The binder covered a surface of the DUF1569 domain-containing protein from Cytophaga made of long loops, rich in proline and phenylalanine, and neighbouring helices bearing several histidines. No experiments were involved: all structures and binding effects were computational predictions.

Target sequence: MIEIHNREFLLNSLNTLTNNSVASFGKMSAQHMIEHLLLTVQISSNKIPHPCSFREEKANAFKQALIYSPAEMPNGFRSPILTEELPALTYADIKSVLTELEKELIYFEEFFQKNPTIKTTNPSLGDLNYTEWIIFHNKHFTHHFKQFNLI

Starting binder, 64 residues: SDANLSPSERRAKRRANRAYRRLVESVLSDEDDADLAEEMAGLSPAERARLRRLRRLWLFETVN

A model of the two together, with the target as the first chain:
Amino acid sequence: MIEIHNREFLLNSLNTLTNNSVASFGKMSAQHMIEHLLLTVQISSNKIPHPCSFREEKANAFKQALIYSPAEMPNGFRSPILTEELPALTYADIKSVLTELEKELIYFEEFFQKNPTIKTTNPSLGDLNYTEWIIFHNKHFTHHFKQFNLI
Amino acid sequence: SDANLSPSERRAKRRANRAYRRLVESVLSDEDDADLAEEMAGLSPAERARLRRLRRLWLFETVN
């Protein structure tokens, strides 16, 4: 299990990835995956607000099933409807997106230190507090680290 | 790893994994989601398709 509090370990691990790194599941390149993690951190710290995609009841079902359970994020999903291309990359290279990820992880901690009772919206789980976001990020980073055989 | 879990804890973890997987699968394949149906009232077929796509992309990227 990845612990996002251990920023040095997670950033050093991600820094081993190159454009030639291959995902063990899914369609992401290494840089697409890192940009996705970055976006998720920015959502959690309210730098990029994102509404919840589900009504409260469904969002709460997702929150209970992932955050308040021993579940790990599974792999191997297929969607016949989702044959779409990945979002365009927005950073020049892996190094530049990792620099930004480090900054955003530091900001995430500062944001919740300044606002210890605030909740921000997860697009599928609804409003999360700091503790819930830590659990989500740990599970989410773990999932994508497994995706690239980093763990 | 699961190596430190008791048999009952491993079973509970497997059940939890299946429960979360079912929720994700229902969204990635189901067009008749009640939440989405309410938002789709009055939308054109193209607008409905776009809304479904946006909703699913986040979840798909999160688990993919």
């Amino acid at each position: 299990m990845i612990e996002i509090h251990n920023r040095e370990f997670l950033l050093n691990s991600l820094n081993t990835l190159t454009n030639n790194s291959v995902a063990s599941f899914g369609k992401m390149s290494a840089q697409h995956m890192i940009e996705h993690l970055l976006l998720t951190v920015q959502i959690s710290s309210n730098k990029i607000p994102h509404p919840c995609s589900f009504r409260e009841e469904k969002a709460n079902a997702f929150k209970q099933a992932l955050i308040y359970s021993p579940a790990e994020m599974p792999n191997g999903f297929r969607s016949p409807i989702l044959t779409e291309e990945l979002p365009a990359l927005t950073y020049a290279d892996i190094k530049s997106v990792l620099t930004e990820l480090e900054k955003e992880l530091i900001y995430f901690e500062e944001f919740f230190q300044k606002n210890p009772t605030i909740k921000t919206t997860n697009p599928s789980l609804g409003d999360l507090n700091y503790t819930e976001w830590i659990i989500f990020h740990n599970k989410h980073f773990t999932h994508h680290f497994k995706q690239f055989n980093l763990i | 790893s699961d190596a430190n879990l008791s048999p009952s804890e491993r079973r509970a973890k497997r059940r939890a994994n299946r429960a979360y997987r079912r929720l994700v699968e229902s969204v990635l394949s189901d067009e008749d989601d009640a939440d989405l149906a309410e938002e789709m009232a009055g939308l054109s077929p193209a607008e409905r398709a776009r809304l479904r796509r946006l909703r699913r992309l986040w979840l798909f990227e999160t688990v993919n």

The binder engaged mainly through its first and third helices. Each variant was compared with the parent sequence, the best design at that point, and its swaps were dropped unless stated otherwise.

Swapping alanine 16 to lysine and leucine 23 to phenylalanine probably impaired binding severely. In the first helix, Ala16 had rested against target Pro70 and Ala71, and Leu23 against target Ala61 and Phe62. The variant could not be placed reliably, perhaps because a larger side chain crowded one of these sites.

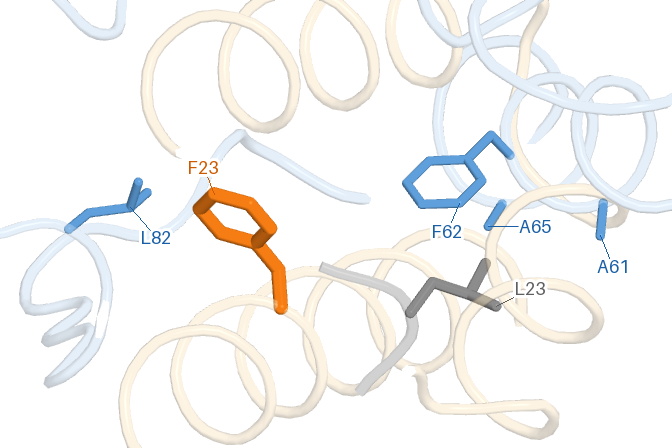
Leucine 23 to phenylalanine, overlaid on the parent pose near target Ala61 and Phe62, with the old side chain gray, the new orange and target residues blue. Throughout, dashed lines are the polar contacts of just the one model drawn; the text goes by what most predictions agree on, which may be fewer bonds.

Binding after leucine 54 to arginine, glutamate 61 to tryptophan and threonine 62 to leucine, all in the third helix, was predicted to improve. Arg54 reached target His50 and Pro51, where leucine had made no lasting contact. Trp61 added target Leu86 to Met28 and Pro87, and Leu62 added target Phe136 to Met73 and His140. Fuller burial of nonpolar surface plausibly helped, and all three swaps were carried forward.

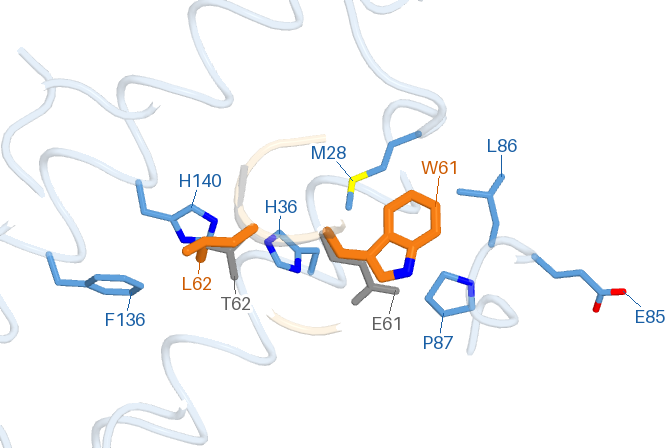
Threonine 62 to leucine and glutamate 61 to tryptophan, with target Met28, Leu86, Pro87 and Phe136.

For the variant with tyrosine 20 to lysine, leucine 23 to alanine and valine 27 to glutamate, predicted binding strength fell sharply. All three original residues had touched target Phe62, with Tyr20 also covering target Ala65, Leu66 and Pro74. No dependable pose emerged; added charge and lost bulk presumably suited this nonpolar patch poorly.

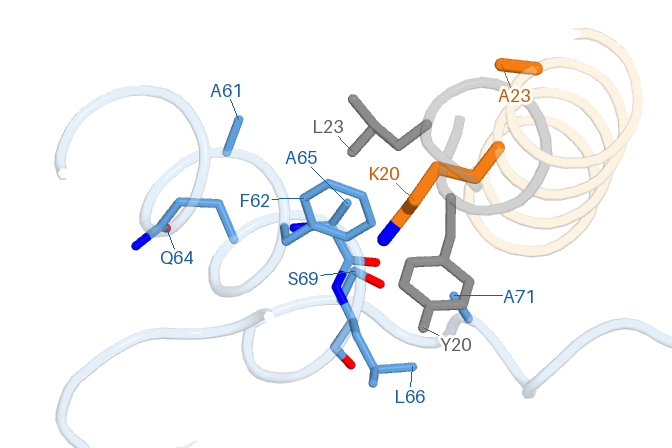
Tyrosine 20 to lysine and leucine 23 to alanine, overlaid on the parent pose near target Phe62, Ala65 and Leu66.

The modelled effect of alanine 16 to methionine, glutamate 25 to aspartate and asparagine 64 to methionine was to weaken binding greatly. Met16 additionally touched target Ser69, Asp25 stayed on target Phe77, and the terminal Met64 moved from target Gly26 to Leu82. Binder Trp58 and Leu62 lost some packing, but the contacts did not clearly explain so large a drop.

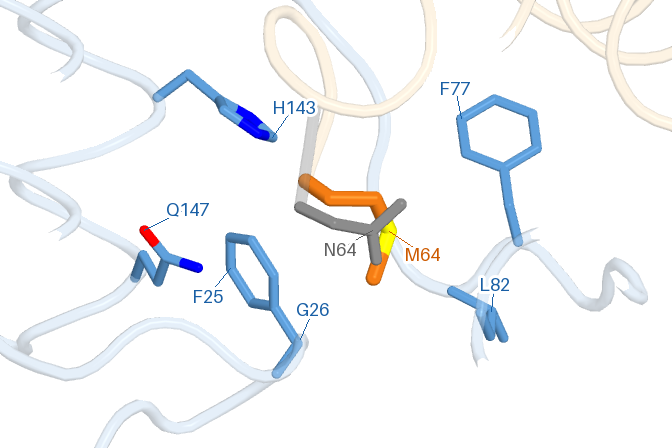
Asparagine 64 to methionine, with target Gly26, Leu82 and Gln147.

With arginine 21 to lysine, leucine 23 to valine and phenylalanine 60 to leucine, the binder was predicted to hold the target more loosely. Lys21 lacked the arginine's hydrogen bond to the target Asn75 backbone, Val23 stayed on target Phe62, and position 60 left target Ser79 and Ile81 for Leu86. No single swap could be blamed.

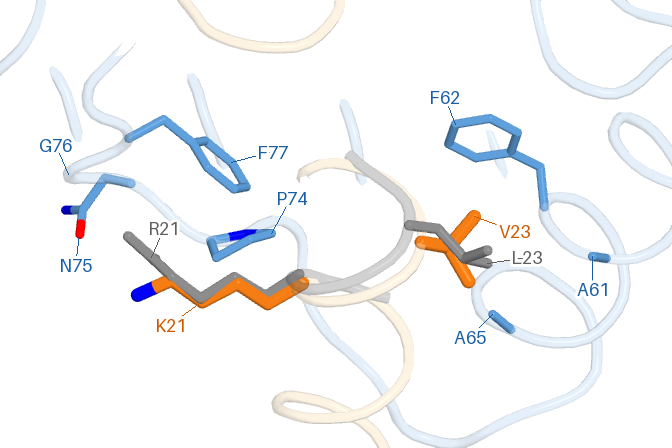
Arginine 21 to lysine and leucine 23 to valine, with target Phe62, Asn75 and Phe77.

Changing arginine 21 to isoleucine and leucine 62 to valine probably impaired binding in the model. Ile21 packed on target Pro74 and Phe77 but could not hydrogen-bond to Asn75. The shorter Val62 lost both target Phe136 and a backbone hydrogen bond to target His140, suggesting an underfilled pocket.

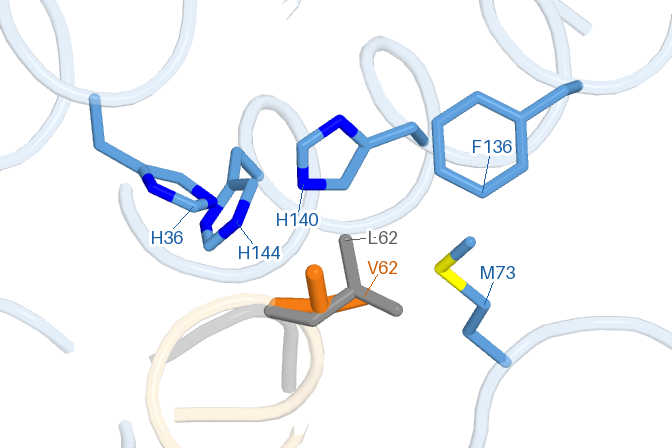
Leucine 62 to valine, with target Met73, Phe136 and His140.

Computed binding after lysine 13 to proline and leucine 62 to threonine was reduced. Pro13 gave up the salt bridge to target Glu72 and may have strained the first helix. Thr62, like valine, fell short of target Phe136, again suggesting that reach mattered there.

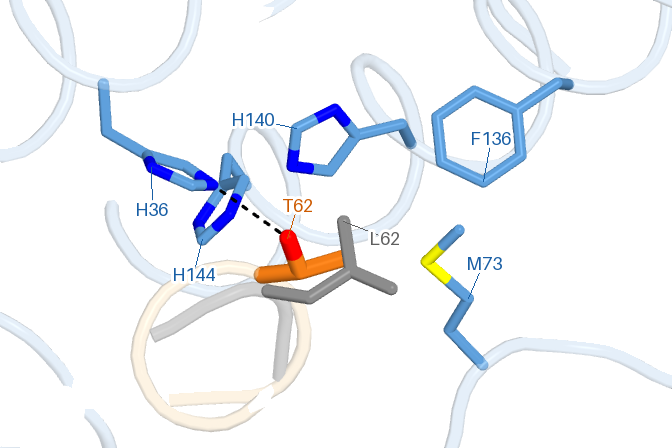
Leucine 62 to threonine, with target Met73, Phe136 and His140.

For the alanine 16 to proline and tyrosine 20 to glutamate variant, predicted binding strength collapsed, and its placement was uncertain. Proline may have distorted the helix facing target Pro70, while glutamate replaced the ring on target Phe62 and Leu66 with a charge that is costly to bury.

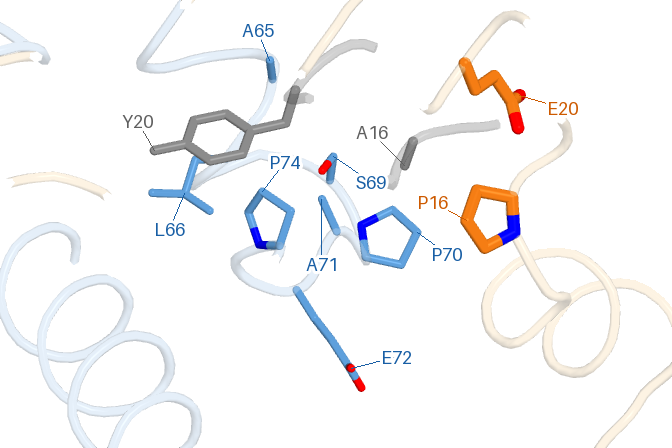
Tyrosine 20 to glutamate and alanine 16 to proline, overlaid on the parent pose near target Leu66, Pro70 and Pro74.

The expected effect of arginine 54 to leucine, tryptophan 61 to glutamate and valine 63 to phenylalanine was to weaken binding. Leu54 only grazed target His50, and Glu61 lost the packing on target Met28, Leu86 and Pro87. Phe63 gained target Pro74 but lacked valine's backbone hydrogen bond to target His143. Leu62 alone evidently could not sustain the earlier gain in this setting.

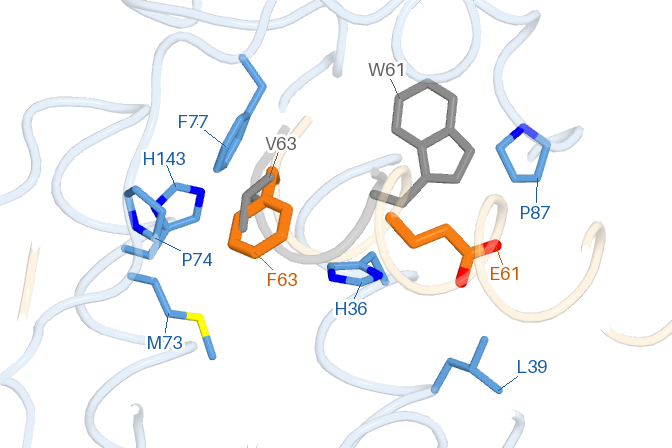
Tryptophan 61 to glutamate and valine 63 to phenylalanine, with target His36, Phe77, Pro87 and His143.

With leucine 23 to isoleucine and glutamate 39 to aspartate, the binder was predicted to bind much like the parent sequence. Ile23 still met target Phe62, and Asp39, in the second helix, kept the salt bridge to target Arg55 while losing a hydrogen bond to its backbone. Preserving nonpolar character and charge apparently sufficed.

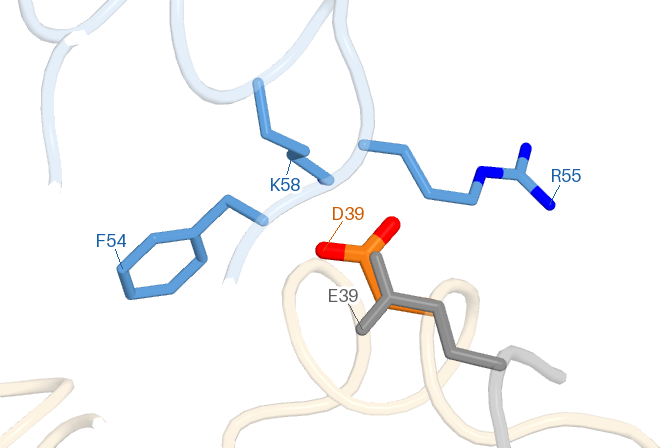
Glutamate 39 to aspartate, with target Arg55 and Lys58.

Swapping tyrosine 20 to phenylalanine and phenylalanine 60 to tryptophan probably impaired modelled binding. Phe20 retained every partner of the tyrosine, whereas Trp60 exchanged target Ile81 for Pro80. The contacts did not reveal whether the missing hydroxyl or the larger ring was responsible.

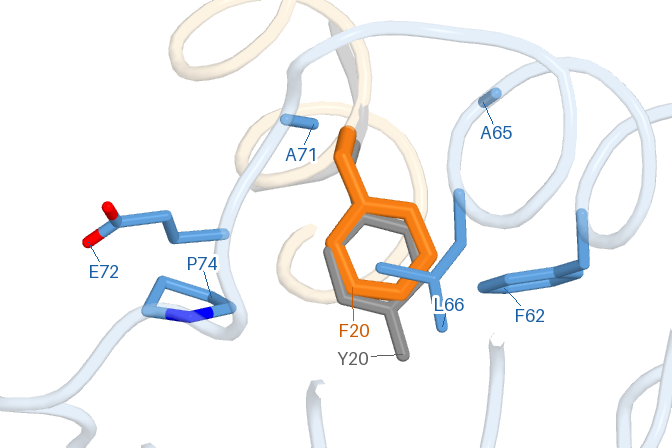
Tyrosine 20 to phenylalanine, with target Phe62, Ala65, Leu66 and Pro74.

Predicted binding after serine 26 to valine, leucine 51 to phenylalanine and arginine 55 to lysine was essentially unchanged. Neither Val26 nor Phe51 touched the target consistently, and their predecessors had contributed little contact. Binder Lys55 lost target Phe54 but kept the hydrogen bond to the target Ser53 backbone, which may explain the tolerance.

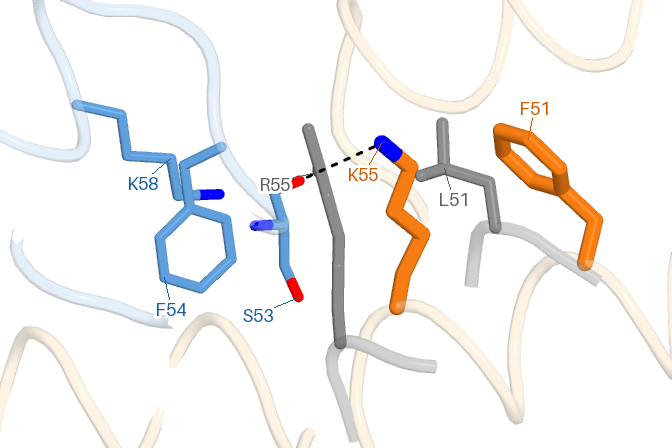
Arginine 55 to lysine and leucine 51 to phenylalanine, with target Ser53, Phe54 and Lys58.

For the methionine 40 to phenylalanine and arginine 56 to glutamine variant, computed binding strength grew. Neither original residue had engaged the target steadily. Phe40, in a binder loop, now lay against target Phe54 and Arg55, both good partners for an aromatic ring. Gln56 hydrogen-bonded to target Ser79 and packed on Ile81 and Leu82. Either could have supplied the gain, and both entered the parent sequence.

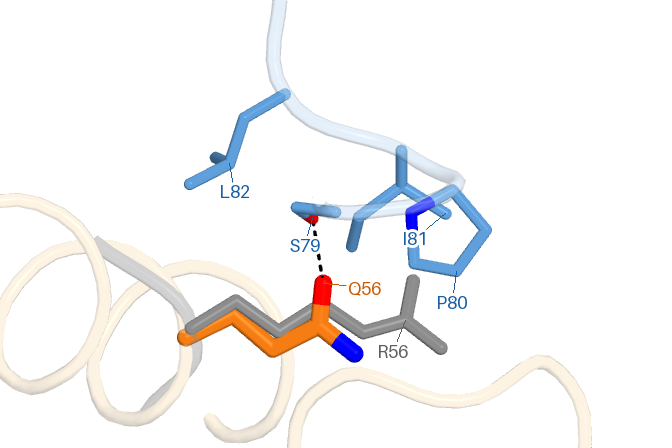
Arginine 56 to glutamine, with target Ser79, Ile81 and Leu82.

The modelled effect of arginine 21 to methionine, valine 24 to tryptophan and arginine 55 to glutamine was to leave binding about as it was. Met21 lost the hydrogen bond to target Asn75, which was thus not indispensable, and both Met21 and Trp24 added target Pro74 to Phe77. Gln55 bonded to the target Ser53 and Pro123 backbones and removed a positive charge near target Lys58. Binder Phe40 lost its packing, possibly offsetting these gains.

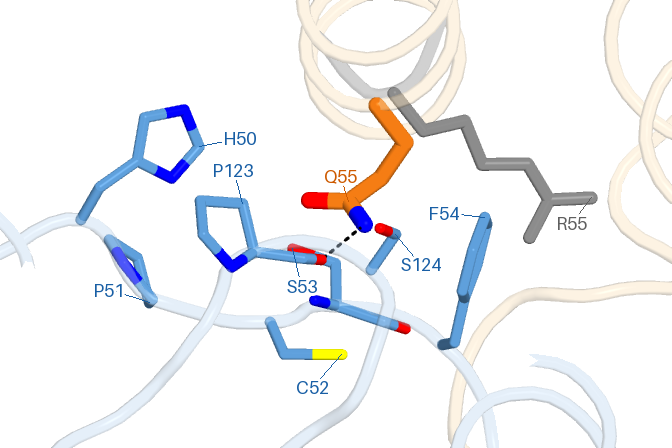
Arginine 55 to glutamine, with target Ser53, Phe54 and Pro123.

With leucine 23 to valine, glutamine 56 to leucine and asparagine 64 to proline, the binder was predicted to bind far more loosely. Val23 stayed on target Phe62, but the pose shifted. Leu56 could not hydrogen-bond to target Ser79, and Pro64, which lacks an amide hydrogen, lost the bonds to target Phe77 and Gln147. Losing these polar anchors may have let the binder slip.

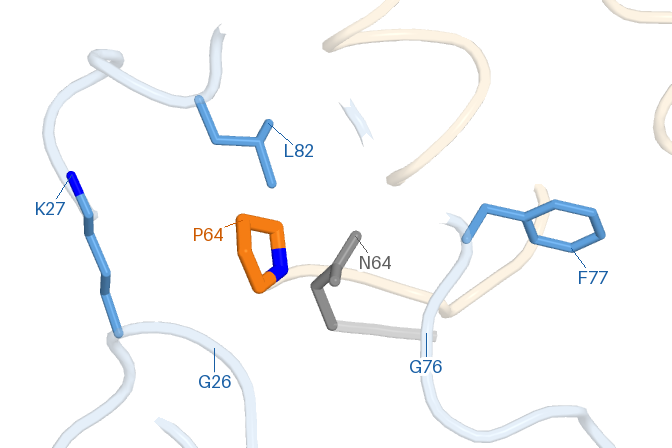
Asparagine 64 to proline, with target Gly26, Phe77 and Leu82.

Changing asparagine 17 to tyrosine, phenylalanine 40 to tyrosine and tryptophan 61 to phenylalanine probably made little difference to predicted binding. Tyr17 traded a hydrogen bond to the target Glu72 backbone for packing on Pro74, and Tyr40 moved to target Ser53. Phe61 retained target Met28, Leu86 and Pro87, so a smaller ring appeared adequate.

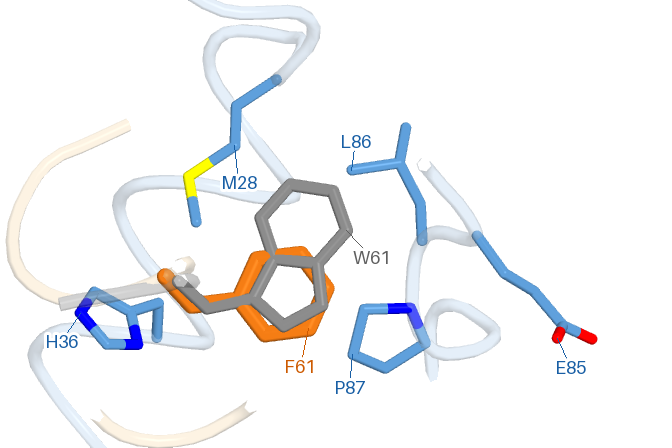
Tryptophan 61 to phenylalanine, with target Met28, Leu86 and Pro87.

Binding after phenylalanine 40 to tyrosine and tryptophan 61 to leucine was predicted to decline. Tyr40 left target Phe54 but hydrogen-bonded to the target Arg55 backbone, and Leu61 no longer reached target Leu86. Because Tyr40 had been tolerated in the preceding variant, losing the ring at position 61 was the likelier cause.

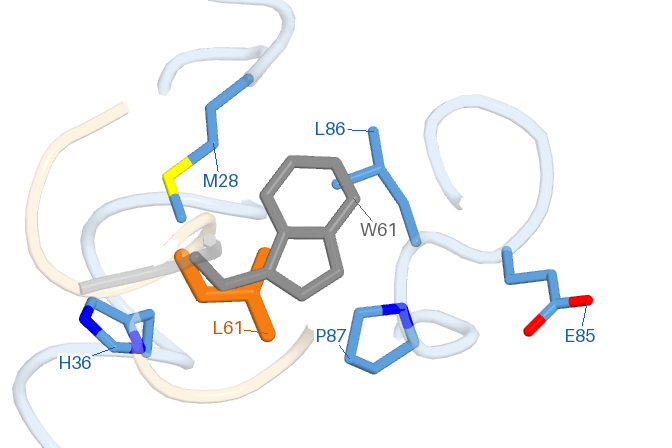
Tryptophan 61 to leucine, with target Met28, Leu86 and Pro87.

The best design overall combined methionine 40 to phenylalanine, leucine 54 to arginine, arginine 56 to glutamine, glutamate 61 to tryptophan and threonine 62 to leucine. It had a confidently modelled interface and was predicted to bind far better than the starting binder.

Final binder: SDANLSPSERRAKRRANRAYRRLVESVLSDEDDADLAEEFAGLSPAERARLRRRRQLWLFWLVN

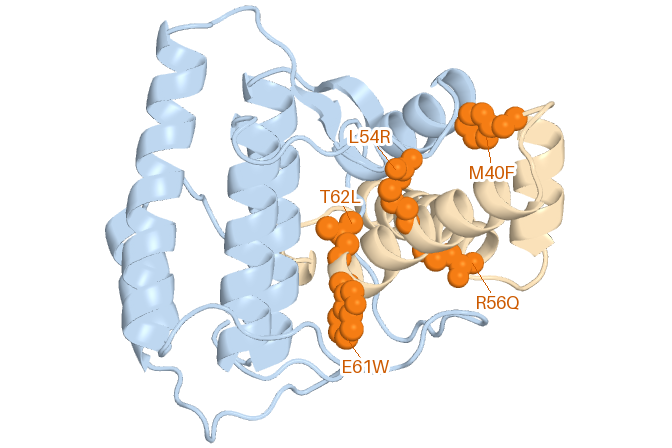
The final complex, with the target pale blue, the binder pale orange and side chains differing from the start as orange spheres.

On this target, the predictions favored a third helix that filled nonpolar sites: binder Trp58 against target Ile43 and Pro123, an aromatic ring at 61 spanning target Met28, Leu86 and Pro87, and leucine at 62 reaching target Phe136. Backbone hydrogen bonds from the binder's last residues to target histidines and Gln147 accompanied this packing. Arg54, Gln56 and Phe40 extended the binder's footprint, while its first helix was best left with Tyr20 and medium-sized aliphatic residues at 23 and 27 over target Phe62. Although swaps were never tested singly, the predictions argued against charge at binder positions 20, 27 and 61, replacing the small Ala16, shortening Leu62, and proline in the first helix or at the C-terminus.